How can a small binding surface accommodate charged side chains, exposed backbone and greasy patches all at once? That is the problem posed by this site on the outer-membrane lipoprotein LolB from Plesiomonas, where β-strands and loops place arginines and lysines close to nonpolar residues.

The target sequence is: MPKSIYLRLLPLTLVWLLSACVSTPTEPVGPAVSWSAHVQQLNDLSRFQARGTFAYLTPQRRQSARFFLQQKDAEHYQLLLLNPLGGTVLEISAAPGNITLKDNDGKTYQGVNADELVYRLTGMQIPVTNLRHWILGLPGDNDTYTLAGQRLATLQHVTPDGTWMMRYNSYDVNSNPVLPAAMELTQGDQRIKLKIDDWIL

The starting binder is a nanobody: QVQLVESGGGLVQPGGSLRLSCAASGFTFGDYLMTWVRQAPGKGPEWIAVILPDGDTYRTDSTKGRFTISRDNAKNTLYLQMTSLKPEDTALYYCAKEEFLRDPFDYRGPGTQVTVSS

A model of the two together, with the target as the first chain:
């Protein structure tokens, strides 16, 4: 977001802008509940499945895959990355204190941090930990954001290494609670495009 | 069994236009991210543009918007429309099939030469 410096220095301006932007969502969303009620519903979601596609785009790397995420709770999940023919090309399994990554050669690798393990083995800087709640349209404690139709429109997450910016381009109006369907996440010259085809709650 | 064959290169004067084509076979063309890459003499490869399976495109800033990627899935053909060509665009241009966790240049054609010279 090119206005991020001004937004950080002038928090009162951000509050006033939020009031102005509530009236025009980019795509129809499901039944409107208050933002606070929606956040409570999202926080209560510990078990879900999502299927879709992603693209990871930088000047050095351009990759896409289908994915299947199955989350049992915040500490137990499995993420499969699939080629277009349905074959698994990467599998991430997470339990407390134990992240296992299995590559397409069948080799396994273990660690305690999913983001670091993914980066070390693939060279892709993917914020897997944050994405698990960002794909629900749920901001973290330190995230700033804008709303449209009582749902996230944009989200900003500042780290020492730079700022992640999420744009929520559409929502799945058939899910309850209403969940994101298309999103773009950027940091510097990195872009991660996500499309969720199917939510199973 | 993947085959990619580029065509449409040649000698062109500065300011001219060319349309490059890449004929693809051996895979389900529309399911894959496809890329144009160029390599000038003595330089490393430089990606130019990418097109996703859903049709979205992204391109490098270095060409200043002069090059446009497109595809025709019915013809299994990838295109690069080049306009306002400059001498610094002189390079071997090739297409690449993107596969997850693979070097994109592992699945590329032999390339087509573009030479921009008066």
């Amino acid at each position: 977001m090119p206005k991020s410096i001004y937004l950080r220095l002038l928090p009162l301006t951000l509050v006033w802008l939020l009031s102005a932007c509530v009236s025009t969502p980019t795509e129809p969303v499901g039944p409107a509940v208050s933002w606070s009620a929606h956040v409570q519903q999202l926080n209560d979601l510990s078990r879900f499945q999502a299927r879709g596609t992603f693209a990871y785009l930088t000047p050095q790397r351009r990759q896409s895959a289908r994915f299947f995420l199955q989350q049992k709770d915040a500490e137990h999940y499995q993420l499969l990355l699939l080629n277009p023919l349905g074959g698994t090309v990467l599998e991430i399994s997470a339990a407390p204190g134990n992240i296992t990554l299995k590559d397409n050669d069948g080799k396994t690798y273990q660690g305690v941090n999913a983001d670091e393990l993914v980066y070390r083995l693939t060279g892709m800087q993917i914020p897997v930990t944050n994405l698990r709640h960002w794909i629900l349209g749920l901001p973290g404690d330190n995230d700033t954001y804008t709303l449209a139709g009582q749902r996230l429109a944009t989200l900003q997450h500042v780290t020492p290494d730079g700022t992640w910016m999420m744009r929520y381009n559409s929502y799945d109006v058939n899910s309850n609670p209403v969940l994101p369907a298309a999103m773009e996440l950027t940091q510097g010259d990195q872009r991660i495009k996500l499309k969720i085809d199917d939510w199973i709650l | 069994q993947v085959q990619l064959v580029e065509s449409g290169g040649g000698l062109v004067q500065p300011g001219g236009s060319l349309r490059l084509s890449c004929a693809a076979s051996g895979f389900t063309f529309g399911d894959y991210l496809m890329t144009w890459v160029r390599q000038a003499p003595g330089k490393g490869p430089e990606w130019i543009a990418v097109i996703l399976p859903d049709g979205d495109t992204y391109r490098t800033d270095s060409t200043k918007g002069r090059f446009t990627i497109s595809r025709d899935n019915a013809k299994n053909t990838l295109y690069l429309q080049m306009t306002s060509l400059k001498p610094e665009d002189t390079a071997l241009y090739y297409c690449a099939k993107e596969e997850f966790l693979r070097d994109p240049f592992d699945y590329r054609g032999p390339g087509t030469q573009v030479t921009v010279s008066s």

Residues are numbered sequentially along each chain, not by an antibody scheme. All structures and outcomes here are computed predictions, untested by experiment.

The first mutant changes D to W at position 56, in the binder's CDR2 loop, where aspartate forms a salt bridge with target K193. The modelled interface deteriorates sharply. No reliable pose emerges, so the new contacts are unknown, but lost charge and added bulk are both plausible causes.

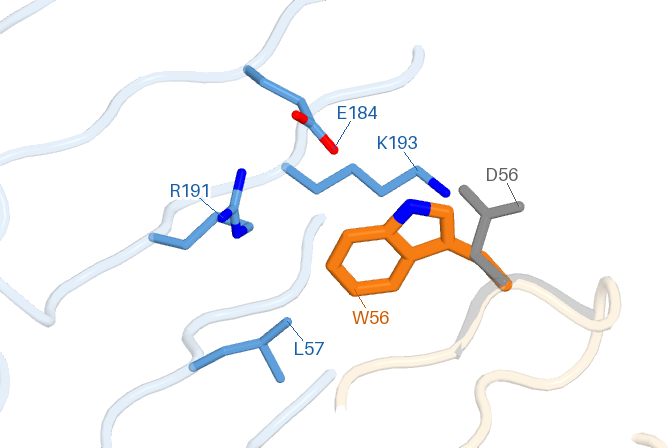
D to W at position 56, overlaid on the earlier pose, with the old side chain gray, the new one orange and target L57, E184, R191 and K193 blue. The close-ups each come from a single predicted structure, whose polar contacts are dashed; the description keeps to bonds found in a majority of the models.

Also in CDR2, V to D at position 50 replaces a valine resting against target R62. The modelled interaction gets stronger, and the change is kept. Aspartate preserves the packing and adds a salt bridge, probably helping by answering the arginine's positive charge.

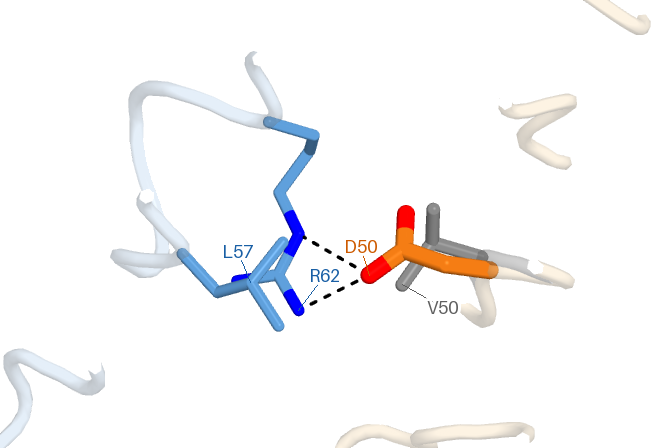
V to D at position 50, with target L57 and R62.

In CDR1, D to L at position 31 alters a residue lying against target P84. The modelled interface improves, so L31 joins D50 in the best design so far. Leucine touches the same proline, whose nonpolar ring presumably suits a hydrocarbon better than a carboxylate that needs water around it.

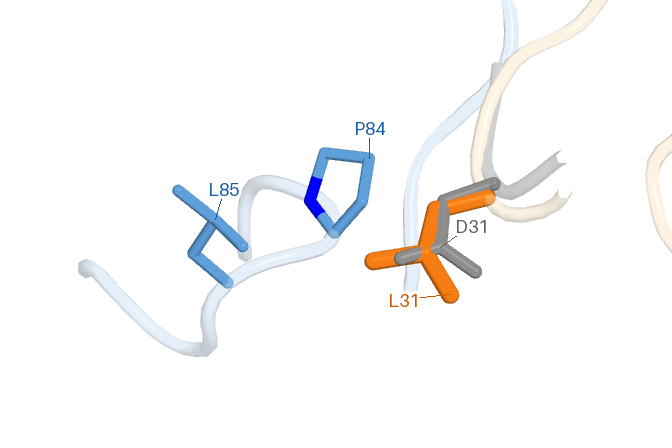
D to L at position 31, with target P84 and L85.

The binder's L33, initially against target R62, now contacts S64. With L to Y at position 33, the modelled interaction gets much weaker. Tyrosine still meets S64, so the contacts do not explain the drop, though the larger ring may fit poorly.

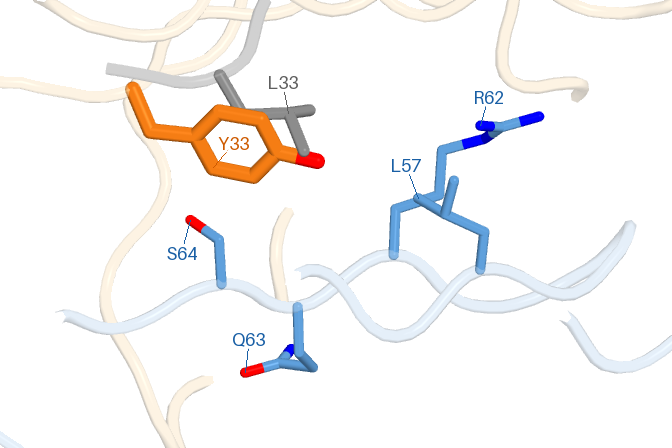
L to Y at position 33, with target R62, Q63 and S64.

Next door, Y to I at position 32 removes a ring that leans on target P84. The modelled interface deteriorates. Isoleucine only grazes the proline, and binder F100 loses contact with target F54. A flat aromatic face probably covers proline better than a short, branched chain.

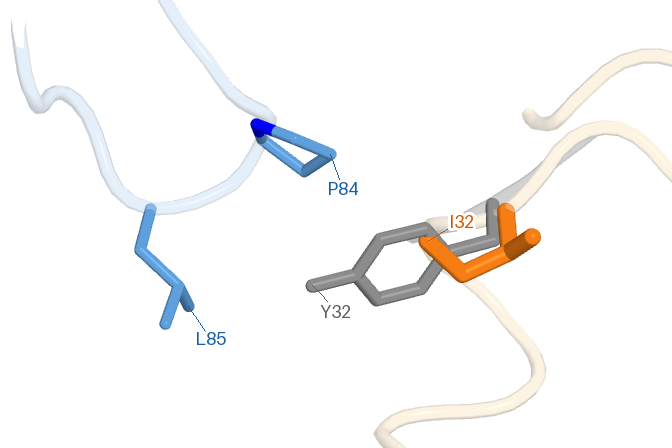
Y to I at position 32, with target P84 and L85.

Back in CDR2, D to P at position 54 replaces an aspartate salt-bridged to target K193 and K195. The result is a far weaker modelled interaction. Proline scarcely reaches K195, and binder L52 comes away from K193. Besides removing the charge, proline may distort the loop.

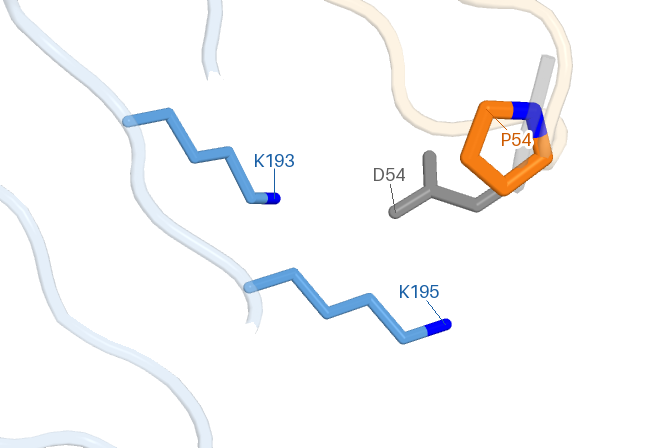
D to P at position 54, with target K193 and K195.

Another mutant, Y to W at position 32, enlarges the ring beside target P84. The modelled interaction weakens. Tryptophan retains that contact, but binder E98 loses its packing against target Q63 and its hydrogen bond to the S64 backbone. The extra bulk may displace the CDR3 loop.

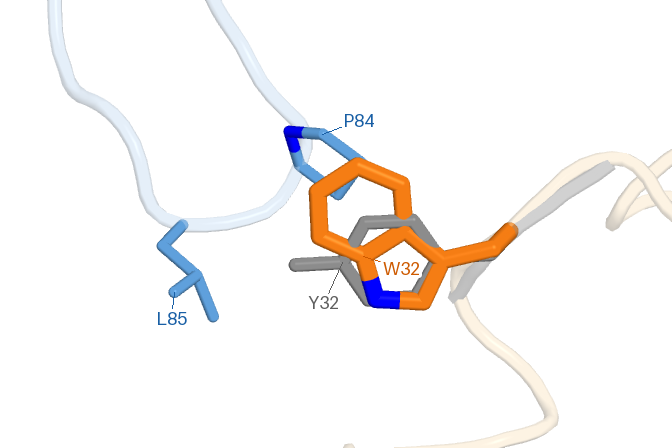
Y to W at position 32, with target P84 and L85.

Changing D to E at position 54 lengthens the acid paired with target K193 and K195. The modelled interface deteriorates. Glutamate bridges only to K193, which suggests that placement matters as well as charge: the shorter aspartate seems better positioned between the lysines.

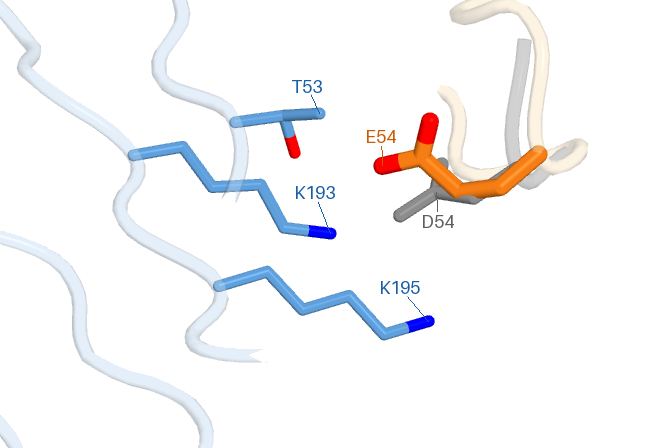
D to E at position 54, with target T53, K193 and K195.

In CDR3, L to Q at position 101 replaces a leucine that touches target T122 and hydrogen-bonds through its backbone to Q63. The modelled interaction is about as strong as before, and leucine stays. Glutamine makes only glancing contacts, while binder E98 and F100 lose some of theirs. Why this costs so little is unclear.

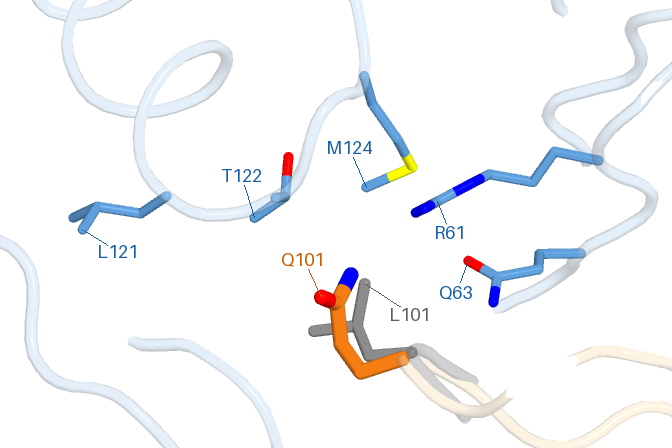
L to Q at position 101, with target R61, Q63, L121 and T122.

The binder's E98, originally salt-bridged to target R62, now lies against Q63 and hydrogen-bonds to S64, including its backbone. Changing E to Y at position 98 weakens the modelled interaction. Tyrosine merely brushes R62, and binder L101 loses its backbone bond to Q63. Glutamate probably helps hold CDR3 along this strand.

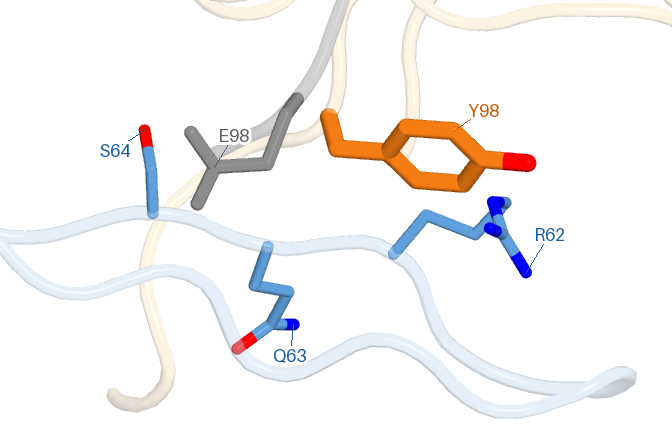
E to Y at position 98, with target R62, Q63 and S64.

With L to T at position 33, a smaller, polar residue replaces the leucine against target S64. The modelled interface deteriorates. Threonine hardly reaches the serine. Together with the tyrosine mutant, this suggests a space suited to a medium-sized nonpolar side chain.

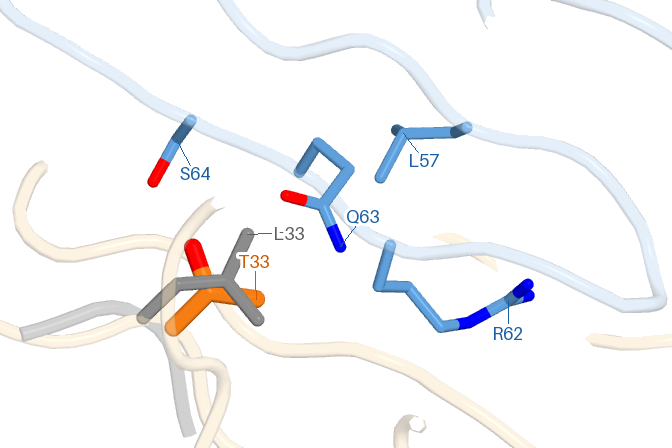
L to T at position 33, with target R62, Q63 and S64.

The change from E to Y at position 99 involves a CDR3 residue that only skims target Q63. The modelled interaction holds about level, and the change is not kept. Tyrosine's backbone hydrogen-bonds to Q63, which binder L33 now also touches. Extra contacts need not bring a net gain.

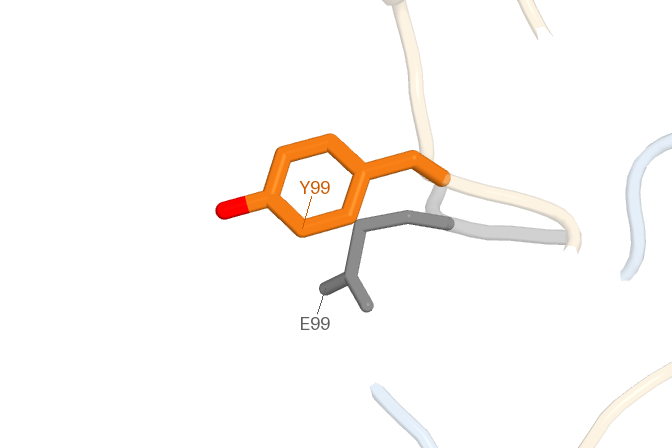
E to Y at position 99, with no target residue near enough to draw.

Changing D to N at position 50 neutralizes the salt-bridge partner of target R62 while preserving its shape. The modelled interaction becomes much weaker. Asparagine touches R62 without the bridge, and binder E98 shifts toward that arginine, abandoning target Q63 and S64. D50 may therefore both satisfy R62 and free E98 to engage the strand.

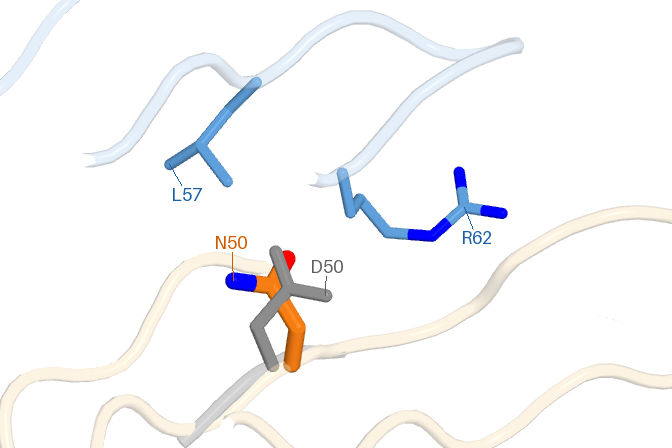
D to N at position 50, with target L57 and R62.

In CDR3, F to H at position 100 alters a ring nestled among target F54, Q63, A65, L81, V89 and M124. The modelled interface fares about the same, and phenylalanine is retained. Histidine keeps only V89, while binder L101 trades its earlier contacts for packing against Q63 and A65. That rearrangement may compensate.

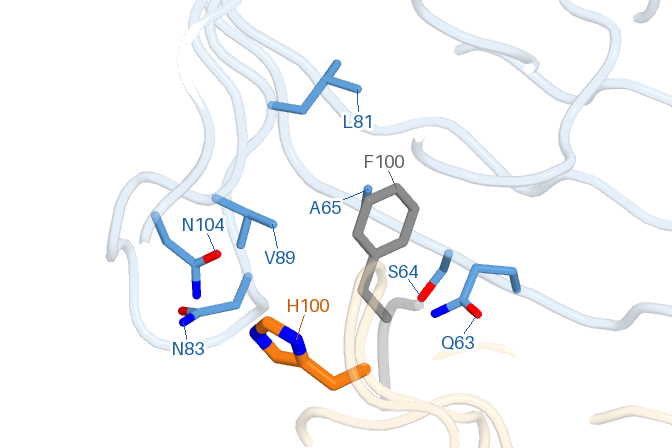
F to H at position 100, with target Q63, A65, L81 and V89.

The mutant with Y to H at position 58 shrinks a CDR2 ring that rests on target L57 and R191. The modelled interaction gets weaker. Histidine keeps L57, loses R191 and hydrogen-bonds to K193, which parts from binder L52 and D54. Binder D50 also packs less against target R62. The new bond seems to come at its neighbours' expense.

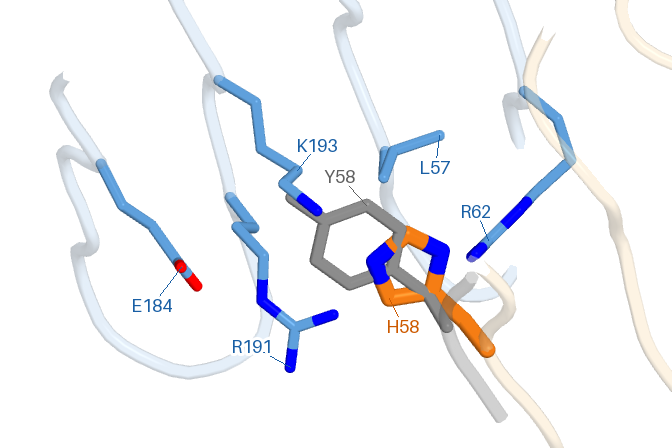
Y to H at position 58, with target L57, R62, R191 and K193.

Changing R to G at position 102 removes a CDR3 side chain with no lasting target contact. The modelled interface improves, making this the best design so far. Glycine's backbone hydrogen-bonds to target Q63, and binder L33 gains contact there too. Flexibility may let the loop settle against the strand, and shedding positive charge near a basic surface could also help.

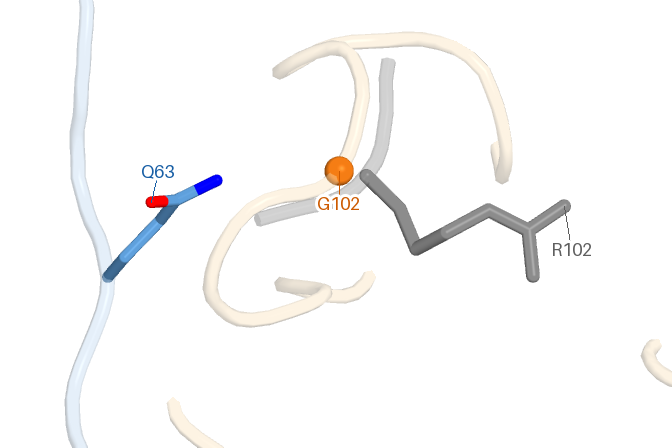
R to G at position 102, with target Q63.

On that background, D to A at position 106 trims another CDR3 residue lacking a stable target partner. The modelled interaction is essentially unchanged, so aspartate stays. Alanine finds no partner either, consistent with a position outside the interface.

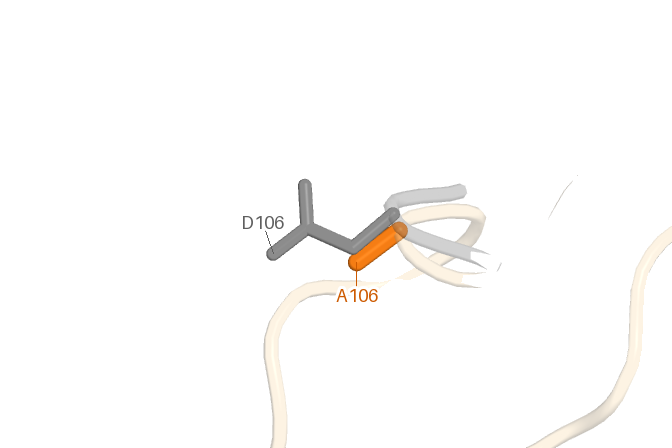
D to A at position 106, with no target residue near enough to draw.

The best design overall combines V to D at position 50, D to L at position 31 and R to G at position 102. Its modelled interface is much improved over the start and is predicted with confidence.

Its sequence is: QVQLVESGGGLVQPGGSLRLSCAASGFTFGLYLMTWVRQAPGKGPEWIADILPDGDTYRTDSTKGRFTISRDNAKNTLYLQMTSLKPEDTALYYCAKEEFLGDPFDYRGPGTQVTVSS

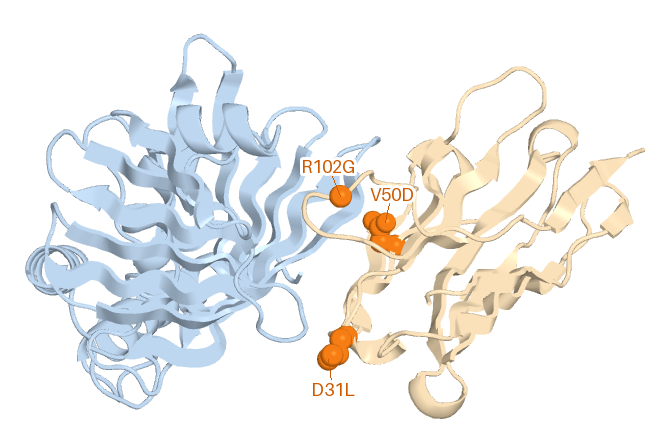
The final complex, with LolB pale blue, the binder pale orange and the changed side chains as orange spheres.

The predictions favor a binder that meets this target's basic residues with well-placed acids: D50 against target R62, D54 against K193 and K195, and D56 against K193. They also favor a CDR3 lying close along target Q63 and S64, with glutamate at binder position 98, glycine at 102 and backbone groups available for hydrogen bonding.

Around these polar contacts, the preferred binder residues are tyrosine at 32 for target P84, tyrosine at 58 for target L57 and R191, and leucine at 33. Leucine is also favored over aspartate at 31, although its contact with P84 is not evident in the final model. Binder F100 and L101 cover the nonpolar patch, yet each tolerates the polar replacement tried.

The changes to avoid, by these predictions, are neutralizing the CDR2 acids, lengthening D54, putting a bulky ring in place of E98, and resizing the side chains at binder positions 32, 33 and 58. Judge each change by what happens to its neighbours as well as by the contacts it makes itself.